# Substitutions in a minibinder against a DDE-type integrase

The binder covered two neighboring surfaces of a DDE-type integrase/transposase/recombinase from Lactobacillaceae: strands rich in aromatic side chains, and a helix bearing charged and hydrophobic residues. All structures and outcomes here were computed rather than measured, so every verdict on binding is a prediction from a modeled interface.

Target: MHNDYKQRFNLVNKDWHSAWCADITYIPLTNHKWVYLASVYNPNNHQVVAHRVGNEMTAELVTKTMQAAVKNTDKPVFLHSDMGSQYISDQFEKLLTKLNIKHSYSLKGHPYDNTYIENFHSMLKREIVFQTKFETIEEVTVSIDWHVR

Starting 80-residue minibinder: MNVEELRKALERLKEMIDRYLNGDGDDEDRDEEYDEMEEMMLRLRDEAEPLAPKGLSDEVFDLLLEVADEFRKLLKKRRR

This is the structural model for those sequences.
């Protein structure tokens, strides 16, 4: 565990003004495969800062998403995520260290951590996942690009 | 959650959707019913993904896709 800041200590009240959130949305395809939408979200302006779709939930997927996020806008003081293996990977942690971004983690099974992120991601899922039956990763990518941009 | 629990939850959600689609009239109480189904659909989709590598059968995966498709039809009916 690389997080020196406890969830409640680091991101209560004013800290959320300086935080972005990262998460994965799982999208099933009709061929019984899964597609993964990595998102970086700024809760202060309710915008998806960057997104990327992949066939696997990997460190590379979330790292490239975060790289894209900081390329086009100011960077946050904190990035908040769960403790998924992709987010605690050396690749992702090295990127955040290089960018001088502090990593805040939700503990697995902690309901308060998921509520804030779930409200945003429920809206995103409502806009994308419920509206289309997807056969391919290309269909997912096109649909997400239209809804997020 | 395990695969059998997922199957039972998907079957329950499908029954809820079928009842909603067969209901008559415009009832404002149906907004709360819709919200419950939406939350179930989101949760069950998220819970199904980690089961897939461990042997989520084609039957249960097809049930997931079927329930998602029925929810999509409900969405289109509601937006009219």
């Amino acid at each position: 565990m690389h997080n020196d800041y406890k969830q409640r200590f680091n991101l209560v009240n004013k800290d959320w003004h300086s935080a972005w959130c990262a998460d994965i949305t799982y999208i099933p395809l009709t061929n019984h495969k899964w597609v993964y939408l990595a998102s970086v979200y700024n809760p202060n302006n309710h915008q998806v800062v960057a997104h990327r779709v992949g066939n696997e939930m990997t460190a590379e997927l979330v790292t490239k998403t975060m790289q894209a996020a900081v390329k086009n806008t100011d960077k946050p003081v904190f990035l908040h995520s769960d403790m998924g293996s992709q987010y605690i990977s050396d690749q992702f942690e090295k990127l955040l260290t290089k960018l001088n971004i502090k990593h805040s983690y939700s503990l697995k099974g902690h309901p308060y951590d998921n509520t804030y992120i779930e409200n945003f991601h429920s809206m995103l899922k409502r806009e994308i996942v419920f509206q289309t039956k997807f056969e391919t990763i290309e269909e997912v990518t096109v649909s997400i690009d239209w809804h997020v941009r | 959650m395990n695969v059998e629990e997922l199957r039972k939850a998907l079957e329950r959600l499908k029954e809820m959707i079928d009842r909603y689609l067969n209901g008559d009239g415009d009832d404002e109480d149906r907004d709360e019913e819709y919200d419950e189904m939406e939350e179930m659909m989101l949760r069950l989709r998220d819970e199904a993904e980690p089961l897939a590598p461990k042997g989520l059968s084609d039957e249960v995966f097809d049930l997931l896709l079927e329930v998602a498709d029925e929810f999509r039809k409900l969405l289109k009916k509601r937006r009219r």

Binder helices 2 and 3 lay across the target strands around Pro28 and Trp34, and across the target helix around Lys125, Arg126 and Phe130. Each design was made from, and compared with, the best one so far, called the working design.

## 1. Glu38Phe/Phe61Val

Glu38Phe/Phe61Val was strongly disfavored by the calculation. Binder Glu38 had formed a salt bridge with target Arg126, while Phe61 had rested against target Pro28, His32 and Trp34. The variant could not be placed reliably, and either the lost charge or the lost ring may have been responsible.

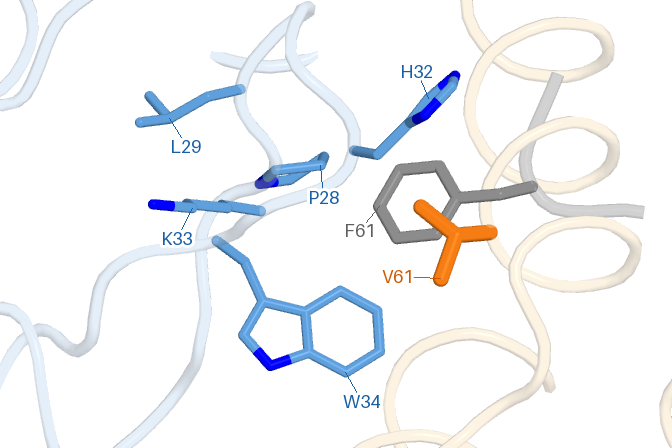
Phe61Val near target Pro28, His32 and Trp34, with the old side chain gray, the new one orange and target residues blue. Throughout, dashed lines are the polar contacts of just the one model drawn; the text goes by what most predictions agree on, which may be fewer bonds.

## 2. Ala52Gln/Phe61Trp/Leu75Ser

The calculation disfavored Ala52Gln/Phe61Trp/Leu75Ser. Gln52 gained a hydrogen bond to target Tyr36, and Trp61 one to the backbone of target Leu29. However, binder positions 38 and 75 lost target Phe130, and binder Leu64 lost target Trp34. The missing packing may have outweighed the new bonds.

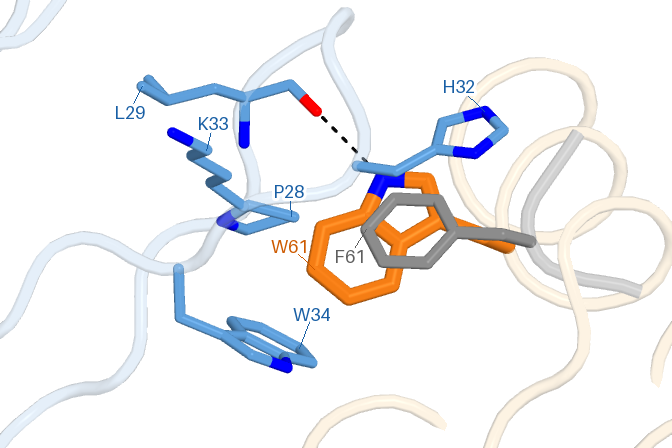
Phe61Trp beside target Pro28, Leu29, His32, Lys33 and Trp34.

## 3. Leu65Tyr

On its own, Leu65Tyr was heavily disfavored. The helix 3 leucine had fitted against target Pro28, Leu29 and Thr30, whereas tyrosine gave no dependable binding arrangement. This spot probably had little room for a long, rigid ring.

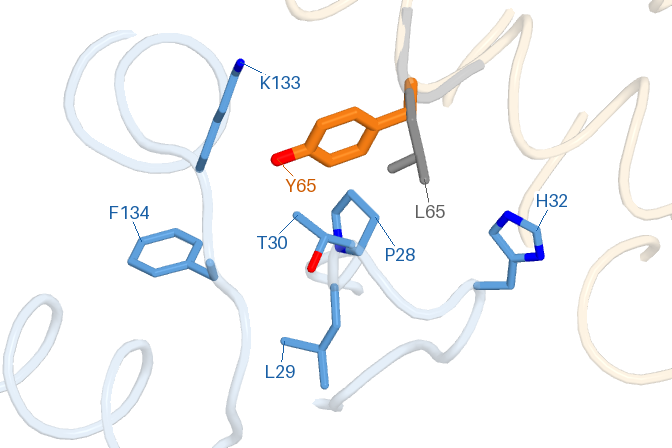
Leu65Tyr with target Pro28, Leu29, Thr30 and nearby residues.

## 4. Leu42Tyr/Arg45Trp/Asp46Trp

Leu42Tyr/Arg45Trp/Asp46Trp, all on helix 2, was disfavored. Position 42 shifted from target Lys125 to Arg126 and Phe130, and both tryptophans touched target Lys125. Asp46's salt bridge to that lysine disappeared, though binder Glu49 formed one instead. Binder Glu38 and Leu75 lost target Phe130, suggesting that the rings displaced existing packing.

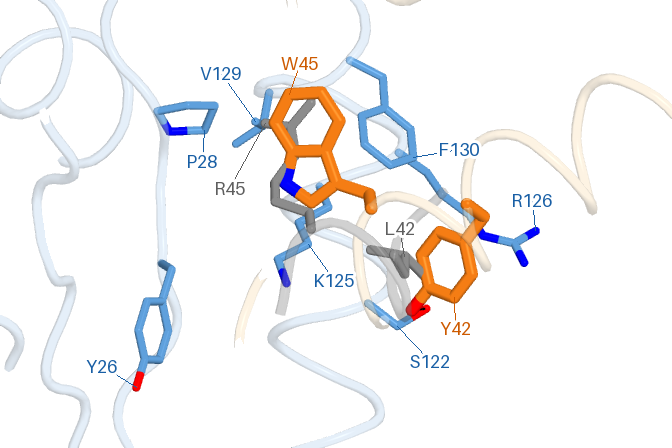
Arg45Trp and Leu42Tyr near target Pro28, Lys125, Arg126, Val129 and Phe130.

## 5. Ala52Ser

Ala52Ser was favored by the calculation and became the working design. Serine kept alanine's contact with target Trp34 and added a hydrogen bond to it, plausibly because a hydroxyl fitted on helix 2 with little extra bulk. Farther away, binder Leu75 reached target Arg126 and binder Arg79 paired with target Glu127, although Glu38 lost target Phe130.

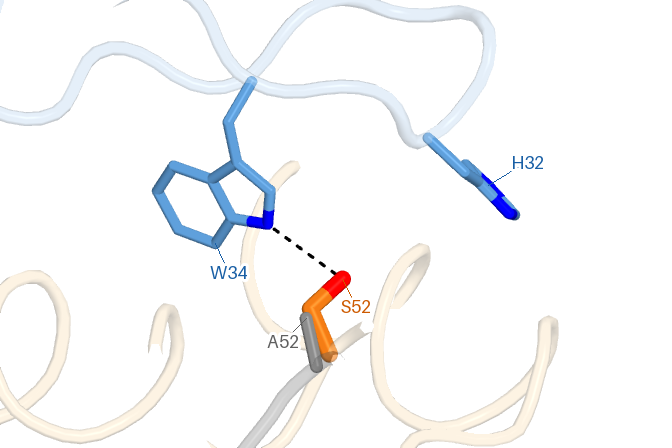
Ala52Ser beside target His32 and Trp34.

## 6. Asp69Tyr

The calculation disfavored Asp69Tyr on helix 3. Both side chains touched target Lys133, so the ring found no new partner. Binder Arg72 gained a hydrogen bond to the backbone of target Gln131, while Leu75 lost target Arg126. These changes did not clearly explain the result.

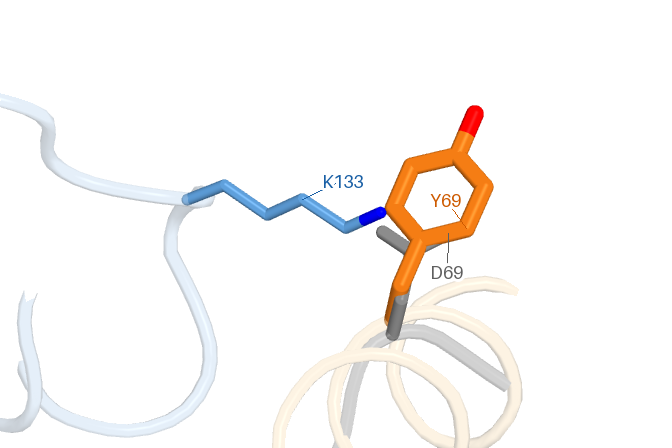
Asp69Tyr next to target Lys133.

## 7. Ala48Val/Arg72Tyr

Ala48Val/Arg72Tyr was disfavored by a wide margin. Valine stayed against target Trp34, while Tyr72 retained target Phe130 and Gln131 but lost Thr132. Binder Arg45, Glu49 and Asp69 also lost target Pro28, Trp34 and Lys133, respectively. Either substitution could have disturbed its neighbors.

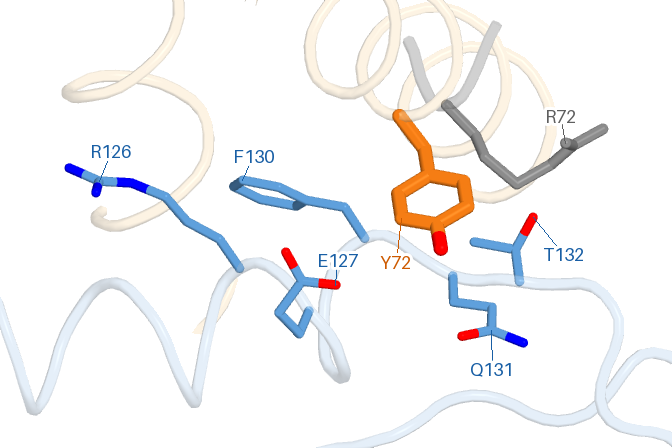
Arg72Tyr near target Phe130, Gln131 and Thr132.

## 8. Asp46Ile

With Asp46Ile, the design was disfavored. Aspartate had formed a salt bridge with target Lys125, which isoleucine only grazed. Binder Glu49 paired with the lysine instead, giving up its contact with target Trp34 and its hydrogen bond to Tyr36. Removing one acid appeared to draw another away from the strands.

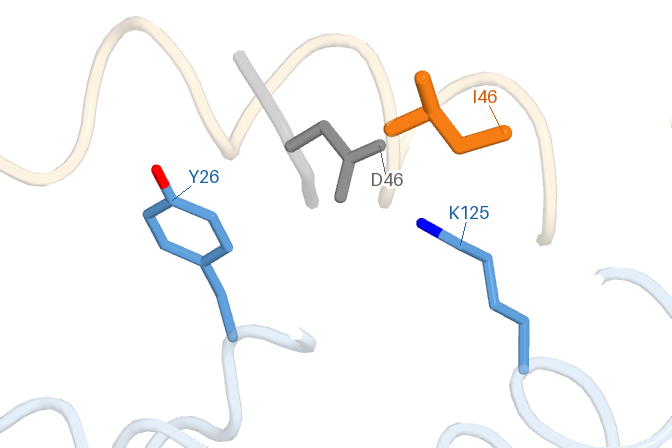
Asp46Ile with target Tyr26 and Lys125.

## 9. Tyr34Phe/Glu49Leu/Leu65Phe

The calculation strongly disfavored Tyr34Phe/Glu49Leu/Leu65Phe and found no reliable placement. Binder Tyr34 had only brushed target Arg126, but Glu49 had hydrogen-bonded to target Tyr36, which a leucine side chain cannot do. Crowding by Phe65 near target Pro28 and Thr30 would fit design 3, though the effects were not separated.

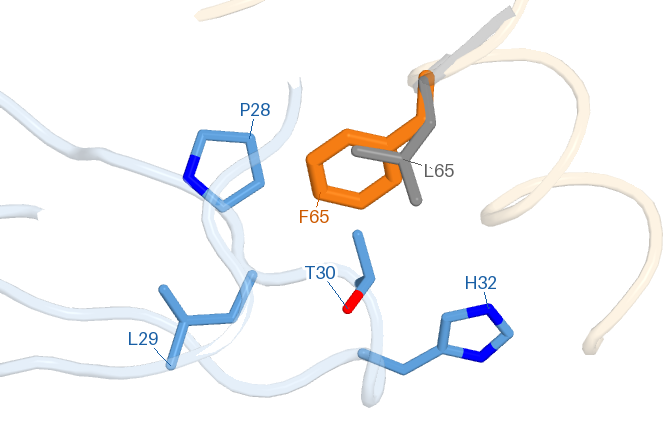
Leu65Phe, laid onto the earlier design's pose, near target Pro28, Leu29, Thr30 and His32.

## 10. Glu38Asp/Leu42Tyr/Phe71Lys

Glu38Asp/Leu42Tyr/Phe71Lys was sharply disfavored. The original residues had contacted target Arg126, Lys125 and Phe130, respectively, and the new complex was too uncertain to interpret. Putting a charged lysine against the ring of target Phe130 was one plausible cost.

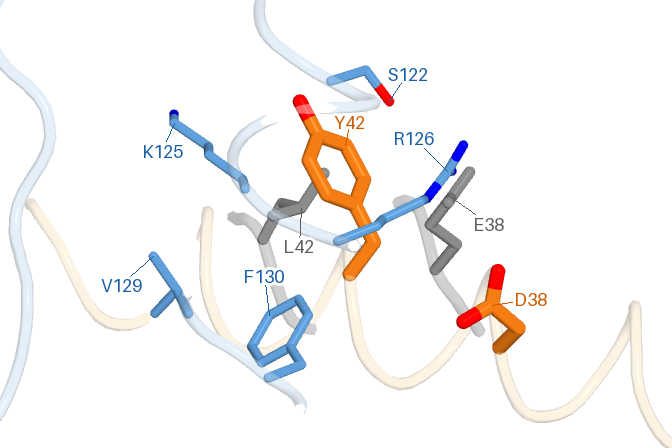
Leu42Tyr and Glu38Asp near target Lys125, Arg126 and Phe130.

## 11. Arg72Gly

Arg72Gly alone was strongly disfavored by the calculation. Arginine had stretched along target Phe130, Gln131 and Thr132, whereas glycine scarcely reached Phe130. Binder Arg45 also lost target Val129. The lost packing probably hurt, and glycine's flexibility may have weakened helix 3.

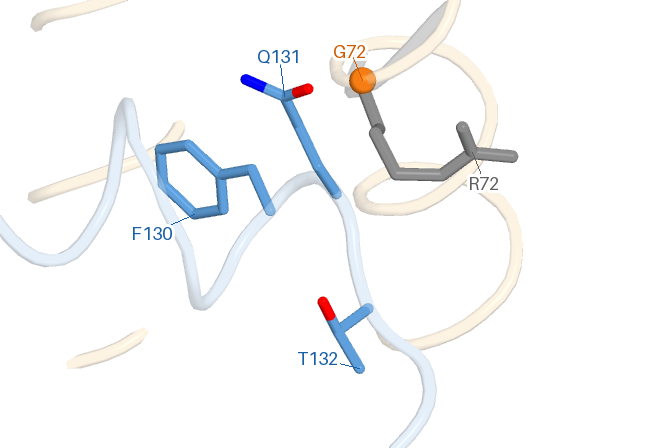
Arg72Gly beside target Phe130, Gln131 and Thr132.

## 12. Leu42Met/Arg72Gly/Leu75Tyr

The calculation favored Leu42Met/Arg72Gly/Leu75Tyr, and all three joined Ser52 in the working design. Flexible Met42 kept target Lys125 and added Phe130. Tyr75 kept target Arg126 and Phe130 while reaching far enough to hydrogen-bond to Glu127. Binder Glu38 regained target Phe130, although Asp46 lost its salt bridge.

Gly72 still made almost no contact. Given design 11, Met42, Tyr75 or both probably compensated for it, or made use of the space it freed.

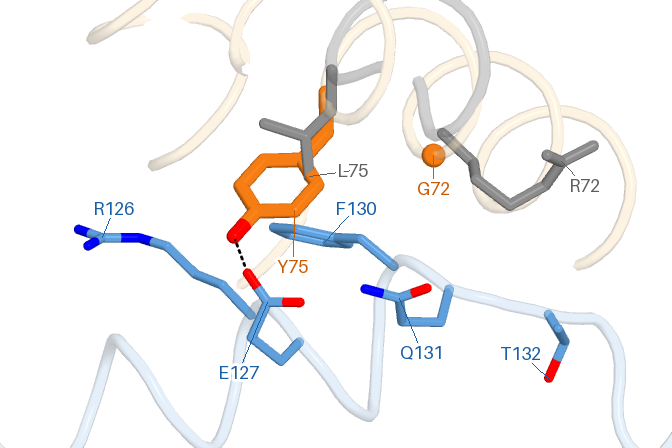
Leu75Tyr and Arg72Gly with target Arg126, Glu127, Phe130, Gln131 and Thr132.

## 13. Phe71Ala

Phe71Ala came out disfavored. Alanine still touched target Phe130 from helix 3, so no partner was lost, but a methyl group presumably covered less of that ring than phenylalanine had.

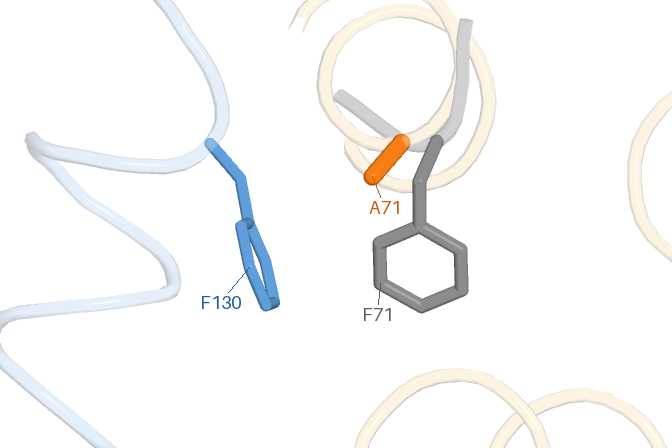
Phe71Ala next to target Phe130.

## 14. Glu38Asp/Asp69Tyr

Glu38Asp/Asp69Tyr was favored, and both substitutions were carried forward. The shorter Asp38 preserved the salt bridge to target Arg126 while giving up its packing. Tyr69 extended beyond target Lys133 to Gln131 and Thr132, and binder Asp46 recovered its bridge to target Lys125. Target Phe130 gained binder Arg45 and lost binder Tyr75.

In design 6, Tyr69 had reached only target Lys133. Removing binder Arg72 may since have opened room for the ring, though Asp38 could also have contributed to the gain.

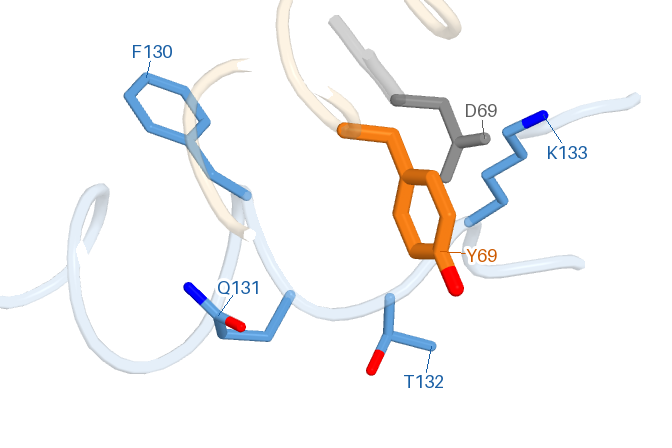
Asp69Tyr beside target Phe130, Gln131, Thr132 and Lys133.

## 15. Glu49Lys

The charge reversal Glu49Lys was disfavored by the calculation. Like glutamate, lysine lay against target Tyr26, Trp34 and Tyr36 and hydrogen-bonded to Tyr36, so the contacts offered no explanation. A positive charge near target Lys125 was a possible penalty.

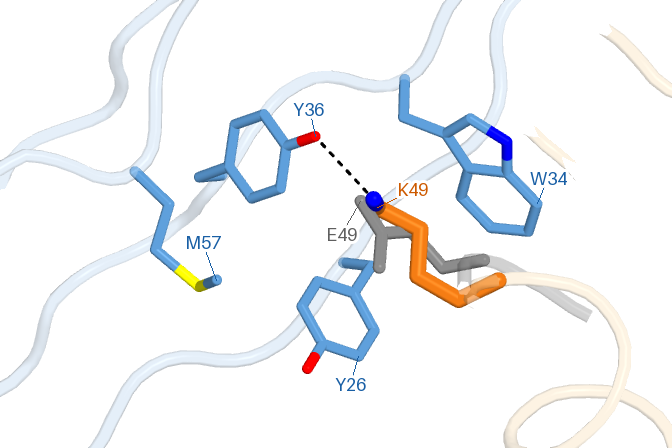
Glu49Lys among target Tyr26, Trp34, Tyr36 and Met57.

## 16. Asp38Tyr/Glu66Tyr/Phe71Trp

The calculation heavily disfavored Asp38Tyr/Glu66Tyr/Phe71Trp, and no credible complex emerged. The tyrosines replaced acids that had paired with target Arg126 and Lys133, while tryptophan enlarged the ring facing target Phe130. Lost charge pairing, crowding or both could have been responsible.

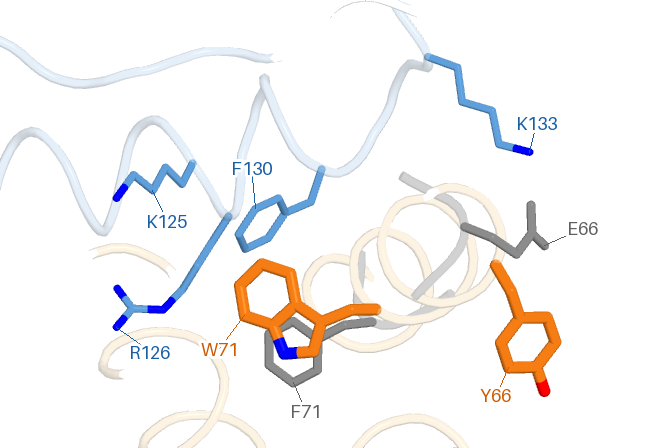
Glu66Tyr and Phe71Trp, laid onto the earlier design's pose, near target Lys125, Arg126, Phe130 and Lys133.

## 17. Glu49Tyr/Phe61Tyr

Together, Glu49Tyr/Phe61Tyr were disfavored. Tyr49 preserved glutamate's contacts, and Tyr61 added hydrogen bonds to the backbone of target Leu29 and Lys33. However, binder Arg45 and Ala48 both lost target Trp34. As in design 2, extra hydrogen bonds may not have repaid poorer packing around that tryptophan.

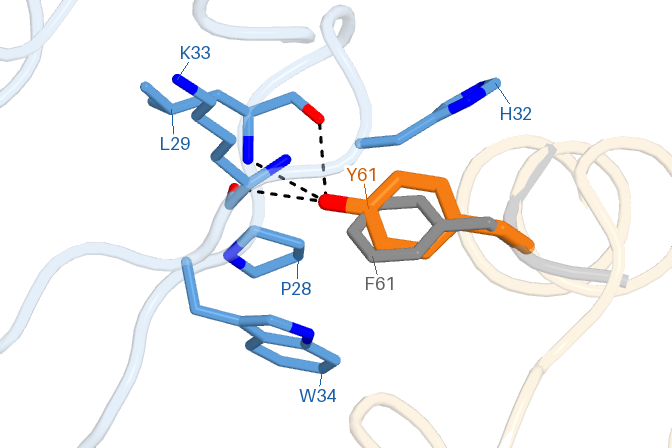
Phe61Tyr with target Pro28, Leu29, His32, Lys33 and Trp34.

## 18. Val3Asn/Glu32Ala/Glu49Tyr

The calculation was essentially neutral on Val3Asn/Glu32Ala/Glu49Tyr, leaving the working design unchanged. Binder positions 3 and 32 had no lasting target contact before or after. Tyr49 kept glutamate's partners and added target Met57. That gain may have been offset at target Lys125, which lost its bridge to binder Asp46 and came close to the like charge of binder Arg45.

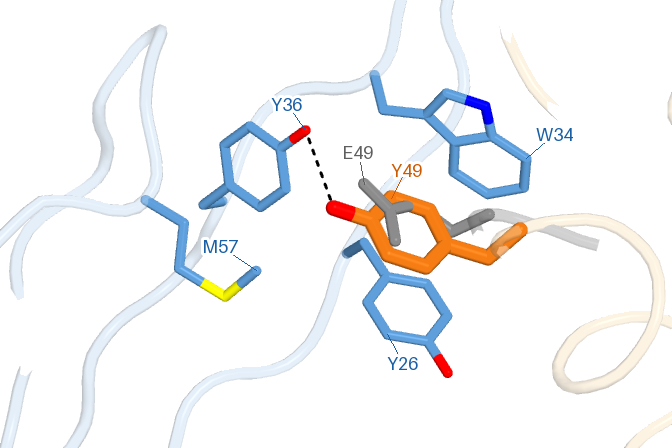
Glu49Tyr among target Tyr26, Trp34, Tyr36 and Met57.

## The final design and what the target wants

Design 14 was the best overall, and the calculation strongly favored it over the start. It carried Glu38Asp/Leu42Met/Ala52Ser/Asp69Tyr/Arg72Gly/Leu75Tyr, and its interface was predicted with confidence.

Final sequence: MNVEELRKALERLKEMIDRYLNGDGDDEDRDEEYDEMDEMMMRLRDEAEPLSPKGLSDEVFDLLLEVAYEFGKLYKKRRR

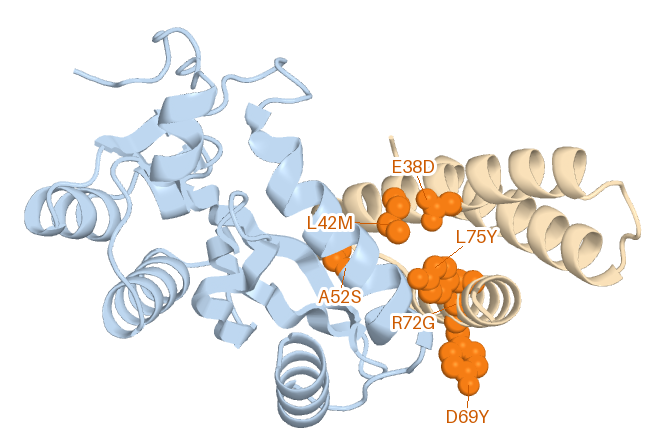
The final complex, with the target pale blue, the binder pale orange and side chains that differ from the start as orange spheres.

On the strands, the predictions favored close packing around target Pro28 and Trp34, supplied by binder Arg45, Ala48, Phe61, Leu64 and Leu65. A small hydroxyl at binder position 52 was the only gain isolated by a single substitution. Position 49 suited glutamate hydrogen-bonded to target Tyr36, with tyrosine apparently tolerated. Binder Asp58 and Asp62 hydrogen-bonded to target His32 but were never varied.

Along the target helix and following loop, the predictions favored acids at binder positions 38, 46 and 66, facing target Arg126, Lys125 and Lys133, and hydrophobic Met42 and Phe71 against target Phe130. Binder Tyr75 reached target Glu127, and Tyr69 covered target Gln131 through Lys133, but both were favored only within combinations that included Gly72.

The changes to avoid, by these predictions, were a tyrosine at binder position 65, lysine at 49, a hydrophobic residue at 46, a truncated side chain at 71, and removal of Arg72 without compensation. Every design that replaced Phe61 was also disfavored, though each carried other substitutions.